Side-chain substitutions in a minibinder against a phosphoglycerate mutase-like protein

A histidine set among arginines marked the most distinctive part of the site on the target, a phosphoglycerate mutase-like protein from Pentapetalae. The binder was an 80-residue miniprotein. All structures and effects described here came from computational prediction, and binding was never measured.

Target sequence: MELPDGNGWRNCQYVVVMRHGDRLDNVDPDWPASAERPSDPPLHPDGMDRAFAVGRRIREDLGSPIQRVFVSPFLRCLQTASEAVRGLCTVAYSAGDSGRVSTDAAAVDLSKIKVSVEMGLSEMLNTRAIRPNVAPKDGDFKFNVSQCESQLPAGTIDHNAEKIYKKLPDWEEPVLAARARYVDVAKALADKYPSENLLLVTHGEGVGSVFSAAMKGASVYEVDYCGFTILRRDFGFGQEQPFTPGELTNHSDSGIKFLATRA

Starting design: GKPIIIFIPVLSDNPDDDPTEYEDVNLTKLSEDELDEVFQMIEDEGDFPLADDKGKKNKDGLTRKQMVRKVAKKIKRLLS

Predicted structure:
Amino acid sequence: MELPDGNGWRNCQYVVVMRHGDRLDNVDPDWPASAERPSDPPLHPDGMDRAFAVGRRIREDLGSPIQRVFVSPFLRCLQTASEAVRGLCTVAYSAGDSGRVSTDAAAVDLSKIKVSVEMGLSEMLNTRAIRPNVAPKDGDFKFNVSQCESQLPAGTIDHNAEKIYKKLPDWEEPVLAARARYVDVAKALADKYPSENLLLVTHGEGVGSVFSAAMKGASVYEVDYCGFTILRRDFGFGQEQPFTPGELTNHSDSGIKFLATRA
Amino acid sequence: GKPIIIFIPVLSDNPDDDPTEYEDVNLTKLSEDELDEVFQMIEDEGDFPLADDKGKKNKDGLTRKQMVRKVAKKIKRLLS
Repeated sequence: MELPDGNGWRNCQYVVVMRHGDRLDNVDPDWPASAERPSDPPLHPDGMDRAFAVGRRIREDLGSPIQRVFVSPFLRCLQTASEAVRGLCTVAYSAGDSGRVSTDAAAVDLSKIKVSVEMGLSEMLNTRAIRPNVAPKDGDFKFNVSQCESQLPAGTIDHNAEKIYKKLPDWEEPVLAARARYVDVAKALADKYPSENLLLVTHGEGVGSVFSAAMKGASVYEVDYCGFTILRRDFGFGQEQPFTPGELTNHSDSGIKFLATRA
Repeated sequence: GKPIIIFIPVLSDNPDDDPTEYEDVNLTKLSEDELDEVFQMIEDEGDFPLADDKGKKNKDGLTRKQMVRKVAKKIKRLLS
């Protein structure tokens, strides 16, 4: 609902949920044998490029800025978030009199975006998602928050952001619990930052779970690298309650493969 | 009552290919037993998690993508 005086109040929130990009270990099968953290592969360079391009696409698709990003502590998600943020925040200057963007005029403006690690966006912590032979023997992934933050664009970290999950779930997390976790985290973050558009960078099950929760009757069977769903909710404006959040519903999506029943 | 429509991928000849098209398929003429069978297959597919690692298979040796292909094939046979 728009305000009666037409002053341009924002009356909706977008929440984008995106899978990480292409994994190095899927291209280089020898990588895990020499890795210090074989359960935590980085992006392949193609995944870096894809994340940047999808960040630009999300900016175009929304027509409104993303102000806040939350990201899984897994390295591939941190790298995806960093490149997606670069894509979101690319500034195009007028490129001389021809209107073309020049390399001298192009810049990234990070001054209006905040980024935070959210443990609740982690991969499913079970053998369905992480092979036993690469998982930590004690089930402790030992993510170091400062090291995670060092993978994110300098100056963007919001140290005061509230955490939904202060630590990872216990190892051997049930699949249904993981699916509920993703939906709960997305909703809780949307509720905590209702005046901001959000980007959540996570894993395939996370994107699928949130998509299915918003698109009733949908069963997601595959999410592409950097595949995403854009959710939207409207805010009711009442005489006594200026903020009344609606349900998050599906606005658009890319790279999500699903079945759905329809009326 | 209302029509029963399902949105499914168009099958290619190569079962490993990603679908490039989807179609709406009308299930309204199926019997109650046929509908129950189709919806049970959809529930079974949906219970299987998405794998971040390639090639995860259910107890019958099928990937989730292969399970969805079976659903689509079953629907097409029932409507033929």

The binder's first strand paired with the target's C-terminal strand, its helices lay near target S219 and Y221, and its long loop reached that histidine, H20. Each round made substitutions in the template, the best design up to that point.

Round 1. P49K replaced a binder proline resting against target M124, R128 and V175, while D52A removed an aspartate that formed salt bridges with target R19, R23 and R76 and a hydrogen bond with H20. Given these substitutions, the model expected greatly diminished binding. No reliable complex emerged, plausibly because the loop had become more positive beside several arginines.

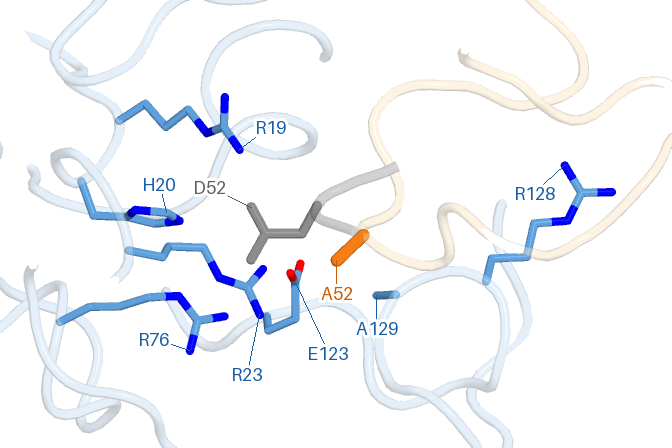
D52A near target R19, H20, R23 and R76, with the old side chain gray, the new one orange and target residues blue. In every panel, a dashed line is a polar contact in that particular model; the description keeps to bonds found in a majority of the models.

Round 2. D52A was next paired with D47A, at an aspartate that only grazed target R179. Following these changes, the binder was predicted to bind more weakly. A47 still grazed R179, and A52 merely brushed target R23, E123 and A129, making the lost salt bridges the likeliest cause. The steeper fall in round 1 suggested a separate cost for P49K.

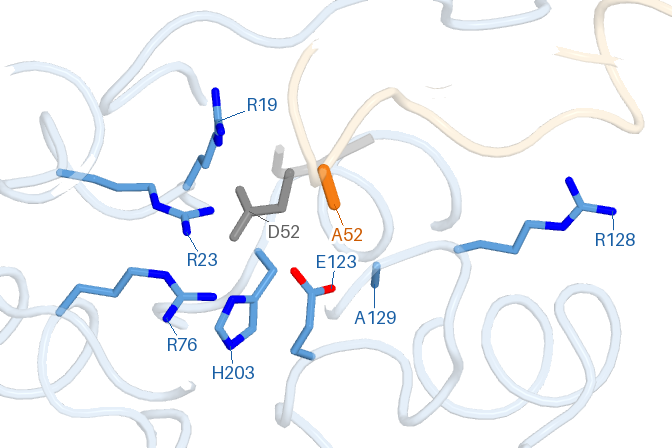
D52A among target R19, R23, R76 and E123.

Round 3. D52Y altered the same aspartate, and R64V replaced an arginine that lay against target Y221 and hydrogen-bonded to S219 and the V220 backbone. The target was expected to be bound far worse than by the template. The binder could not be placed with confidence. A bulky, neutral tyrosine probably suited the arginine cluster poorly, and valine lacked arginine's reach.

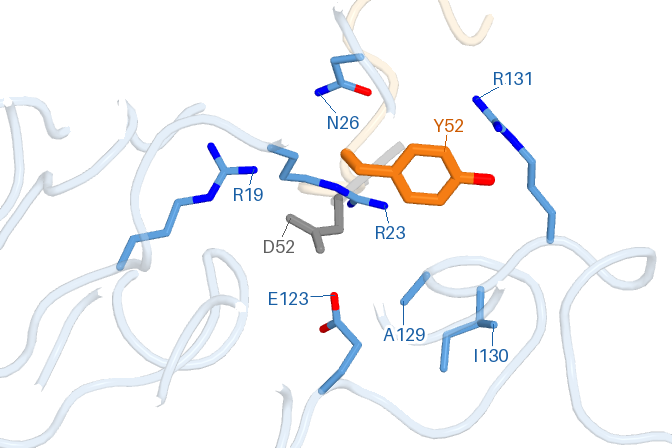
D52Y beside target R19, R23, N26 and R131.

Round 4. I6V shortened a residue at the fringe of target A260 and T261, and R64M removed the hydrogen-bonding group beside target S219. Modeling suggested that the binder lost much of its affinity. Its position was unresolved; the mildness of I6V pointed toward R64M, though neither was tested alone.

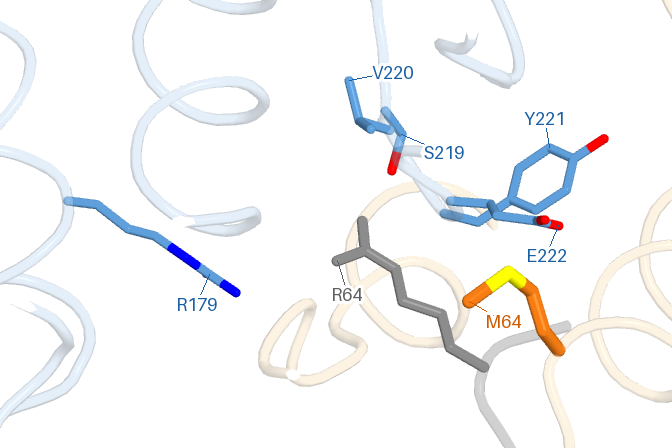
R64M near target S219, V220 and Y221.

Round 5. K56E reversed the charge of a lysine hydrogen-bonded to the backbone of target T127, while R64L put leucine beside target Y221. Given this pair, the model expected sharply diminished binding. Again no dependable complex formed. Three nonpolar replacements at binder position 64 had now fared alike, suggesting a need for a long, polar side chain, although each came with a second change.

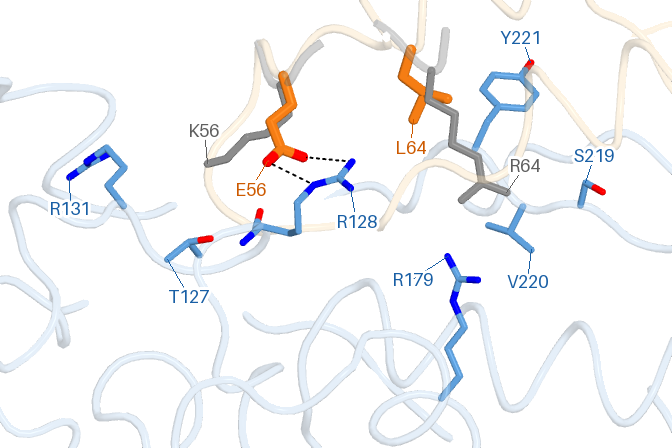
R64L and K56E with target T127, R128, S219 and Y221.

Round 6. G46Q added a side chain where the binder's backbone hydrogen-bonded to target R179, and R64K exchanged the arginine on target Y221 for lysine. Following these substitutions, the binder was predicted to bind more strongly, and it became the template. Q46 kept the backbone bond and settled against target S219. K64 lost the arginine's hydrogen bonds but stayed on Y221, joined by binder K65. The added packing may have outweighed those losses, but the credit could not be divided.

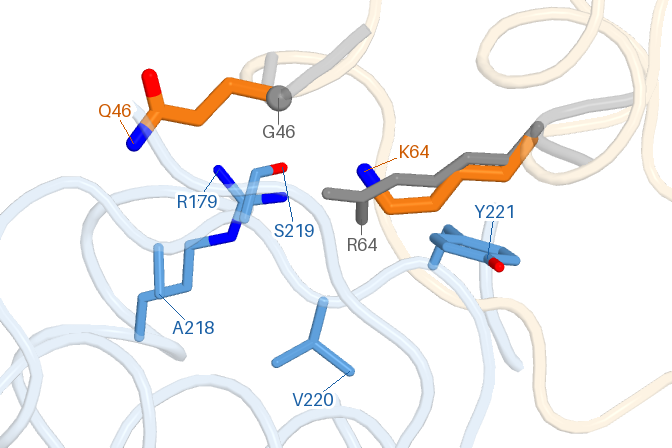
R64K and G46Q near target R179, S219 and Y221.

Round 7. D24A removed a salt bridge to target R262, and Q46M replaced the new glutamine on target S219. The target was expected to be bound much less well than by the template. No trustworthy arrangement was found, perhaps because two separate patches had lost polar groups at once.

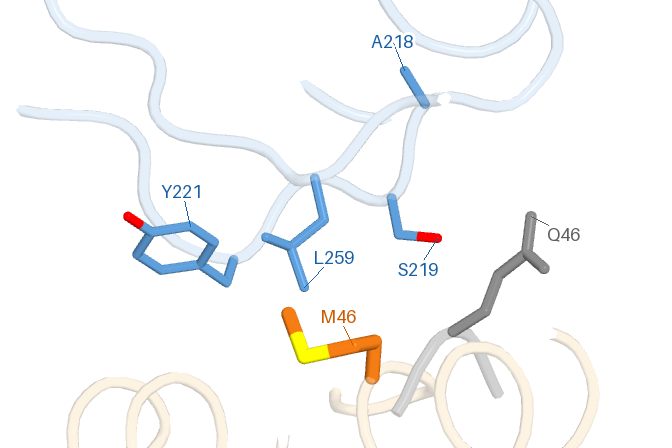
Q46M beside target A218, S219, Y221 and L259.

Round 8. F7N replaced a ring lying across target F258, A260 and R262, while E45L removed a hydrogen bond to target S219. Modeling indicated a large loss of affinity. The binder shifted: its I5 paired with target A260 instead of R262, and both L45 and the N7 backbone met target Y221. The phenylalanine had probably helped hold the strands in register.

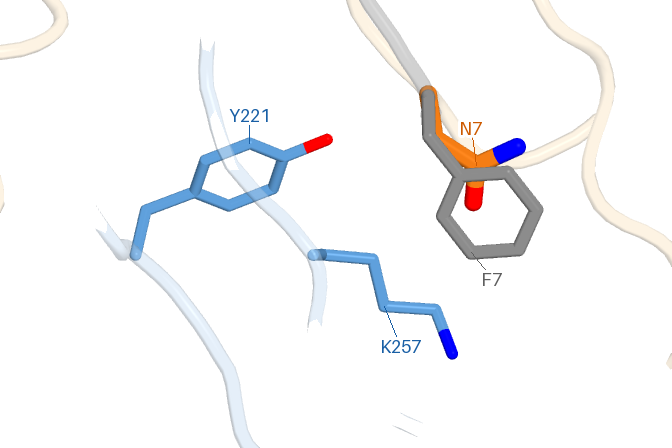
F7N near target Y221 and K257, with the template superimposed on the variant's pose.

Round 9. I5F enlarged a residue that contacted target R262 through both packing and a backbone hydrogen bond, and E45D shortened the glutamate reaching target S219. Given these changes, the model expected severely diminished binding. With no credible complex to inspect, the cause remained open.

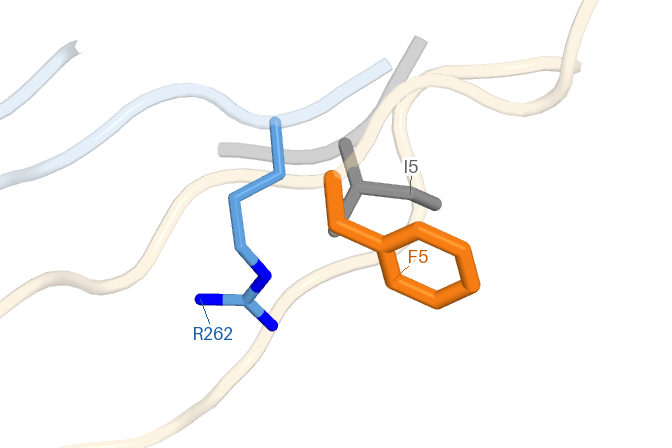
I5F beside target R262.

Round 10. I5Y and D24Q changed two partners of target R262, the packed isoleucine and the salt-bridging aspartate. Following them, the binder was predicted to bind far more weakly. Y5 only skimmed target T261 and R262, and Q24 found no lasting partner. New contacts with target F258 and L259 apparently could not offset the loosened hold on R262.

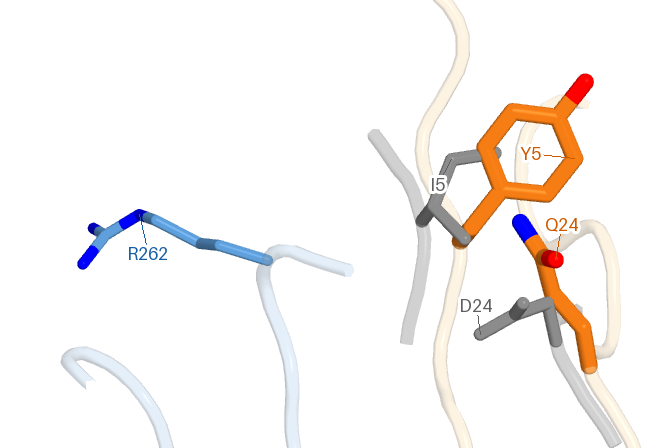
I5Y and D24Q around target R262.

Round 11. I42L altered a residue lightly touching target L259 and T261, and E45K reversed the charge of the glutamate bonded to target S219. The target was expected to be bound far worse than by the template. Placement was uncertain, so contacts offered no explanation, although added positive charge may have been unwelcome at this arginine-rich site.

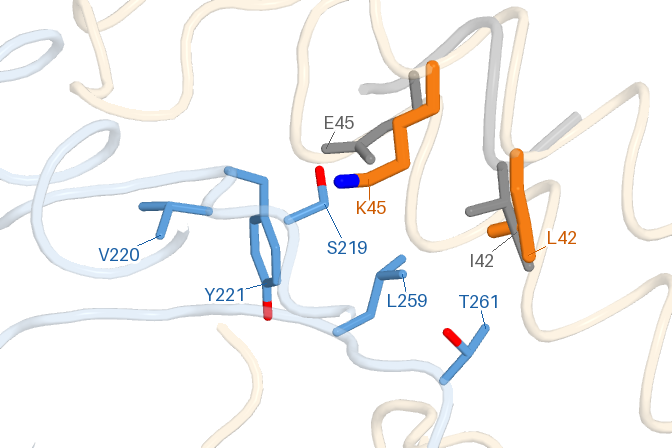
E45K and I42L near target S219, L259 and T261, with the variant superimposed on the template's pose.

Round 12. I5Q made the residue on target R262 polar, and K54F replaced a lysine with no stable target contact. Modeling suggested that the binder lost affinity. Q5 kept the backbone bond but not the packing, binder D24 also stopped packing against R262, and F54 scarcely reached target R131. Backbone pairing thus seemed to be only part of the isoleucine's contribution.

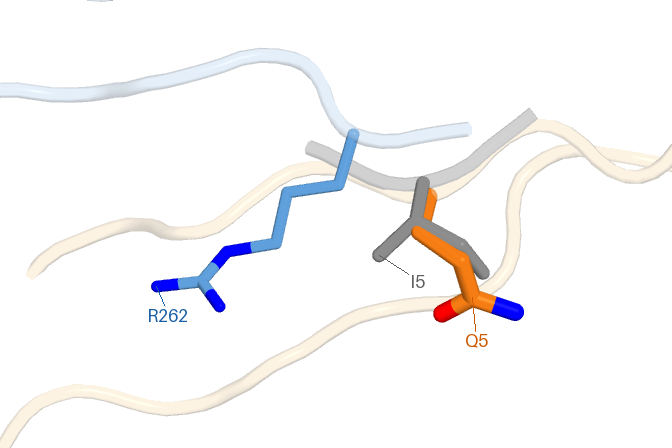
I5Q next to target R262.

Round 13. I6P and F39Q replaced two hydrophobic residues that, in this template, rested on target T261. Given both, the model expected greatly diminished binding. No well-defined complex resulted. Proline probably distorted the binder's pairing strand, and losing the phenylalanine may have compounded the damage.

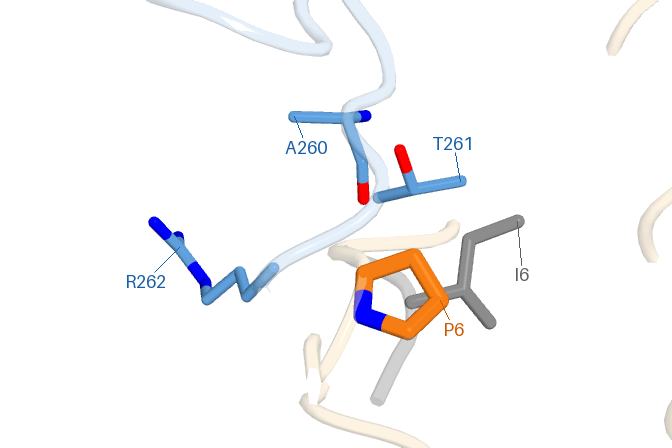
I6P near target A260, T261 and R262, with the variant superimposed on the template's pose.

Round 14. E45I removed the glutamate's hydrogen bond to target S219, and K65R replaced a lysine that touched target Y221 and formed a salt bridge with E222. Following these substitutions, the binder was predicted to bind more strongly, and both entered the template. I45 only brushed target L259, whereas R65 kept the salt bridge and also packed against E222, despite the nearby charge of target K257. Binder K64 gained a hydrogen bond to the target's V220 backbone. A better-seated second helix was one plausible reason, though neither substitution was isolated. The tolerance of isoleucine here also pointed to F7N as the main liability in round 8.

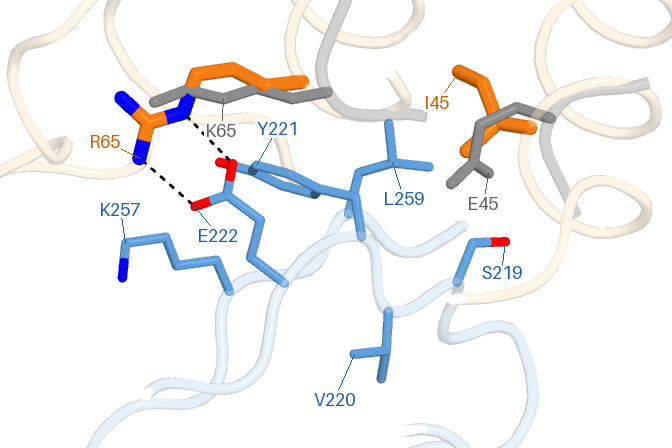
K65R and E45I with target S219, E222, K257 and L259.

Round 15. I4M changed a residue without a steady target partner, and P49V replaced the proline on target M124, R128 and V175. The target was expected to be bound about as well as by the template, which was retained. V49 touched the same three residues, suggesting that another compact, nonpolar side chain could serve. A new backbone bond from M4 to target R262 brought no evident net gain.

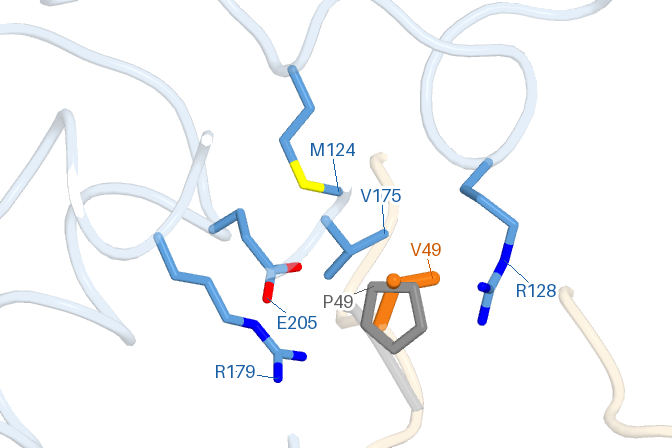
P49V among target M124, R128 and V175.

Round 16. I5Y again replaced the isoleucine on target R262, now with P19Y at a proline resting on target K257. Modeling suggested a loss of affinity. Y5 kept both contacts with R262, while Y19 lay against target Y221. Binder F7 lost its packing on R262, but with gains elsewhere the contacts did not clearly explain the decline.

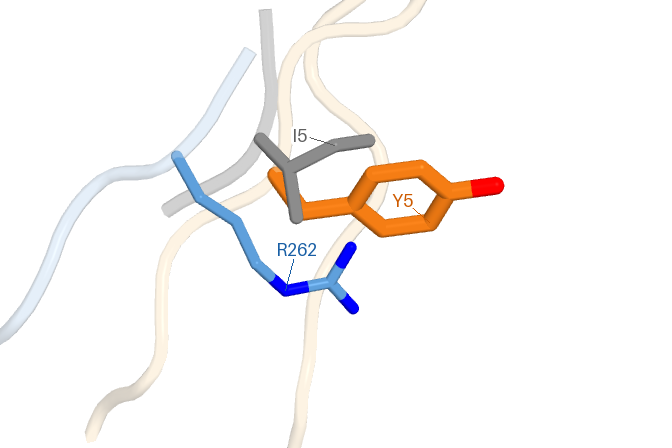
I5Y beside target R262.

The best design overall came from round 14 and carried E45I, G46Q, R64K and K65R. It was predicted to bind far better than the starting design, through a confidently modeled interface.

Final design: GKPIIIFIPVLSDNPDDDPTEYEDVNLTKLSEDELDEVFQMIEDIQDFPLADDKGKKNKDGLTKRQMVRKVAKKIKRLLS

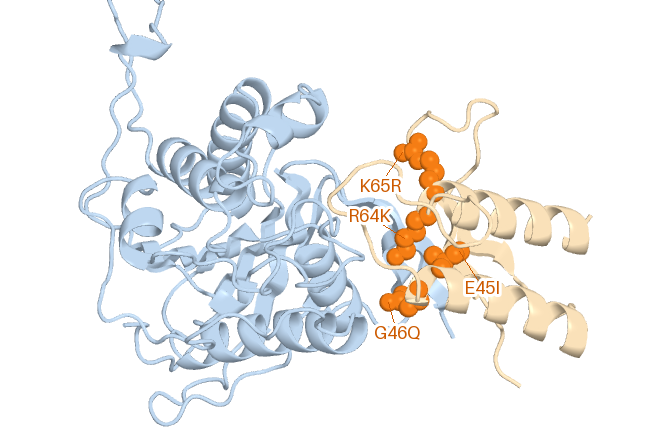
The whole final complex, with the target pale blue, the binder pale orange and side chains that differ from the start as orange spheres.

The predictions favored a binder that engaged three regions, although the paired substitutions left individual roles as inferences. In the binder's loop, they favored an aspartate at 52 facing target R19, H20, R23 and R76, and a compact proline or valine at 49. Along the target's C-terminal strand, they favored backbone pairing supported by the binder's hydrophobic I5 and F7, with an acidic D24 against target R262. Around target S219 to E222, the preferred binder combination was I45, Q46 and the long, basic K64 and R65. Changes to avoid were those that accompanied predicted losses: neutralizing binder position 24 or 52, or placing lysine at 45 or 49, a nonpolar residue at 64, an aromatic or polar residue at 5, proline at 6 or a small polar residue at 7.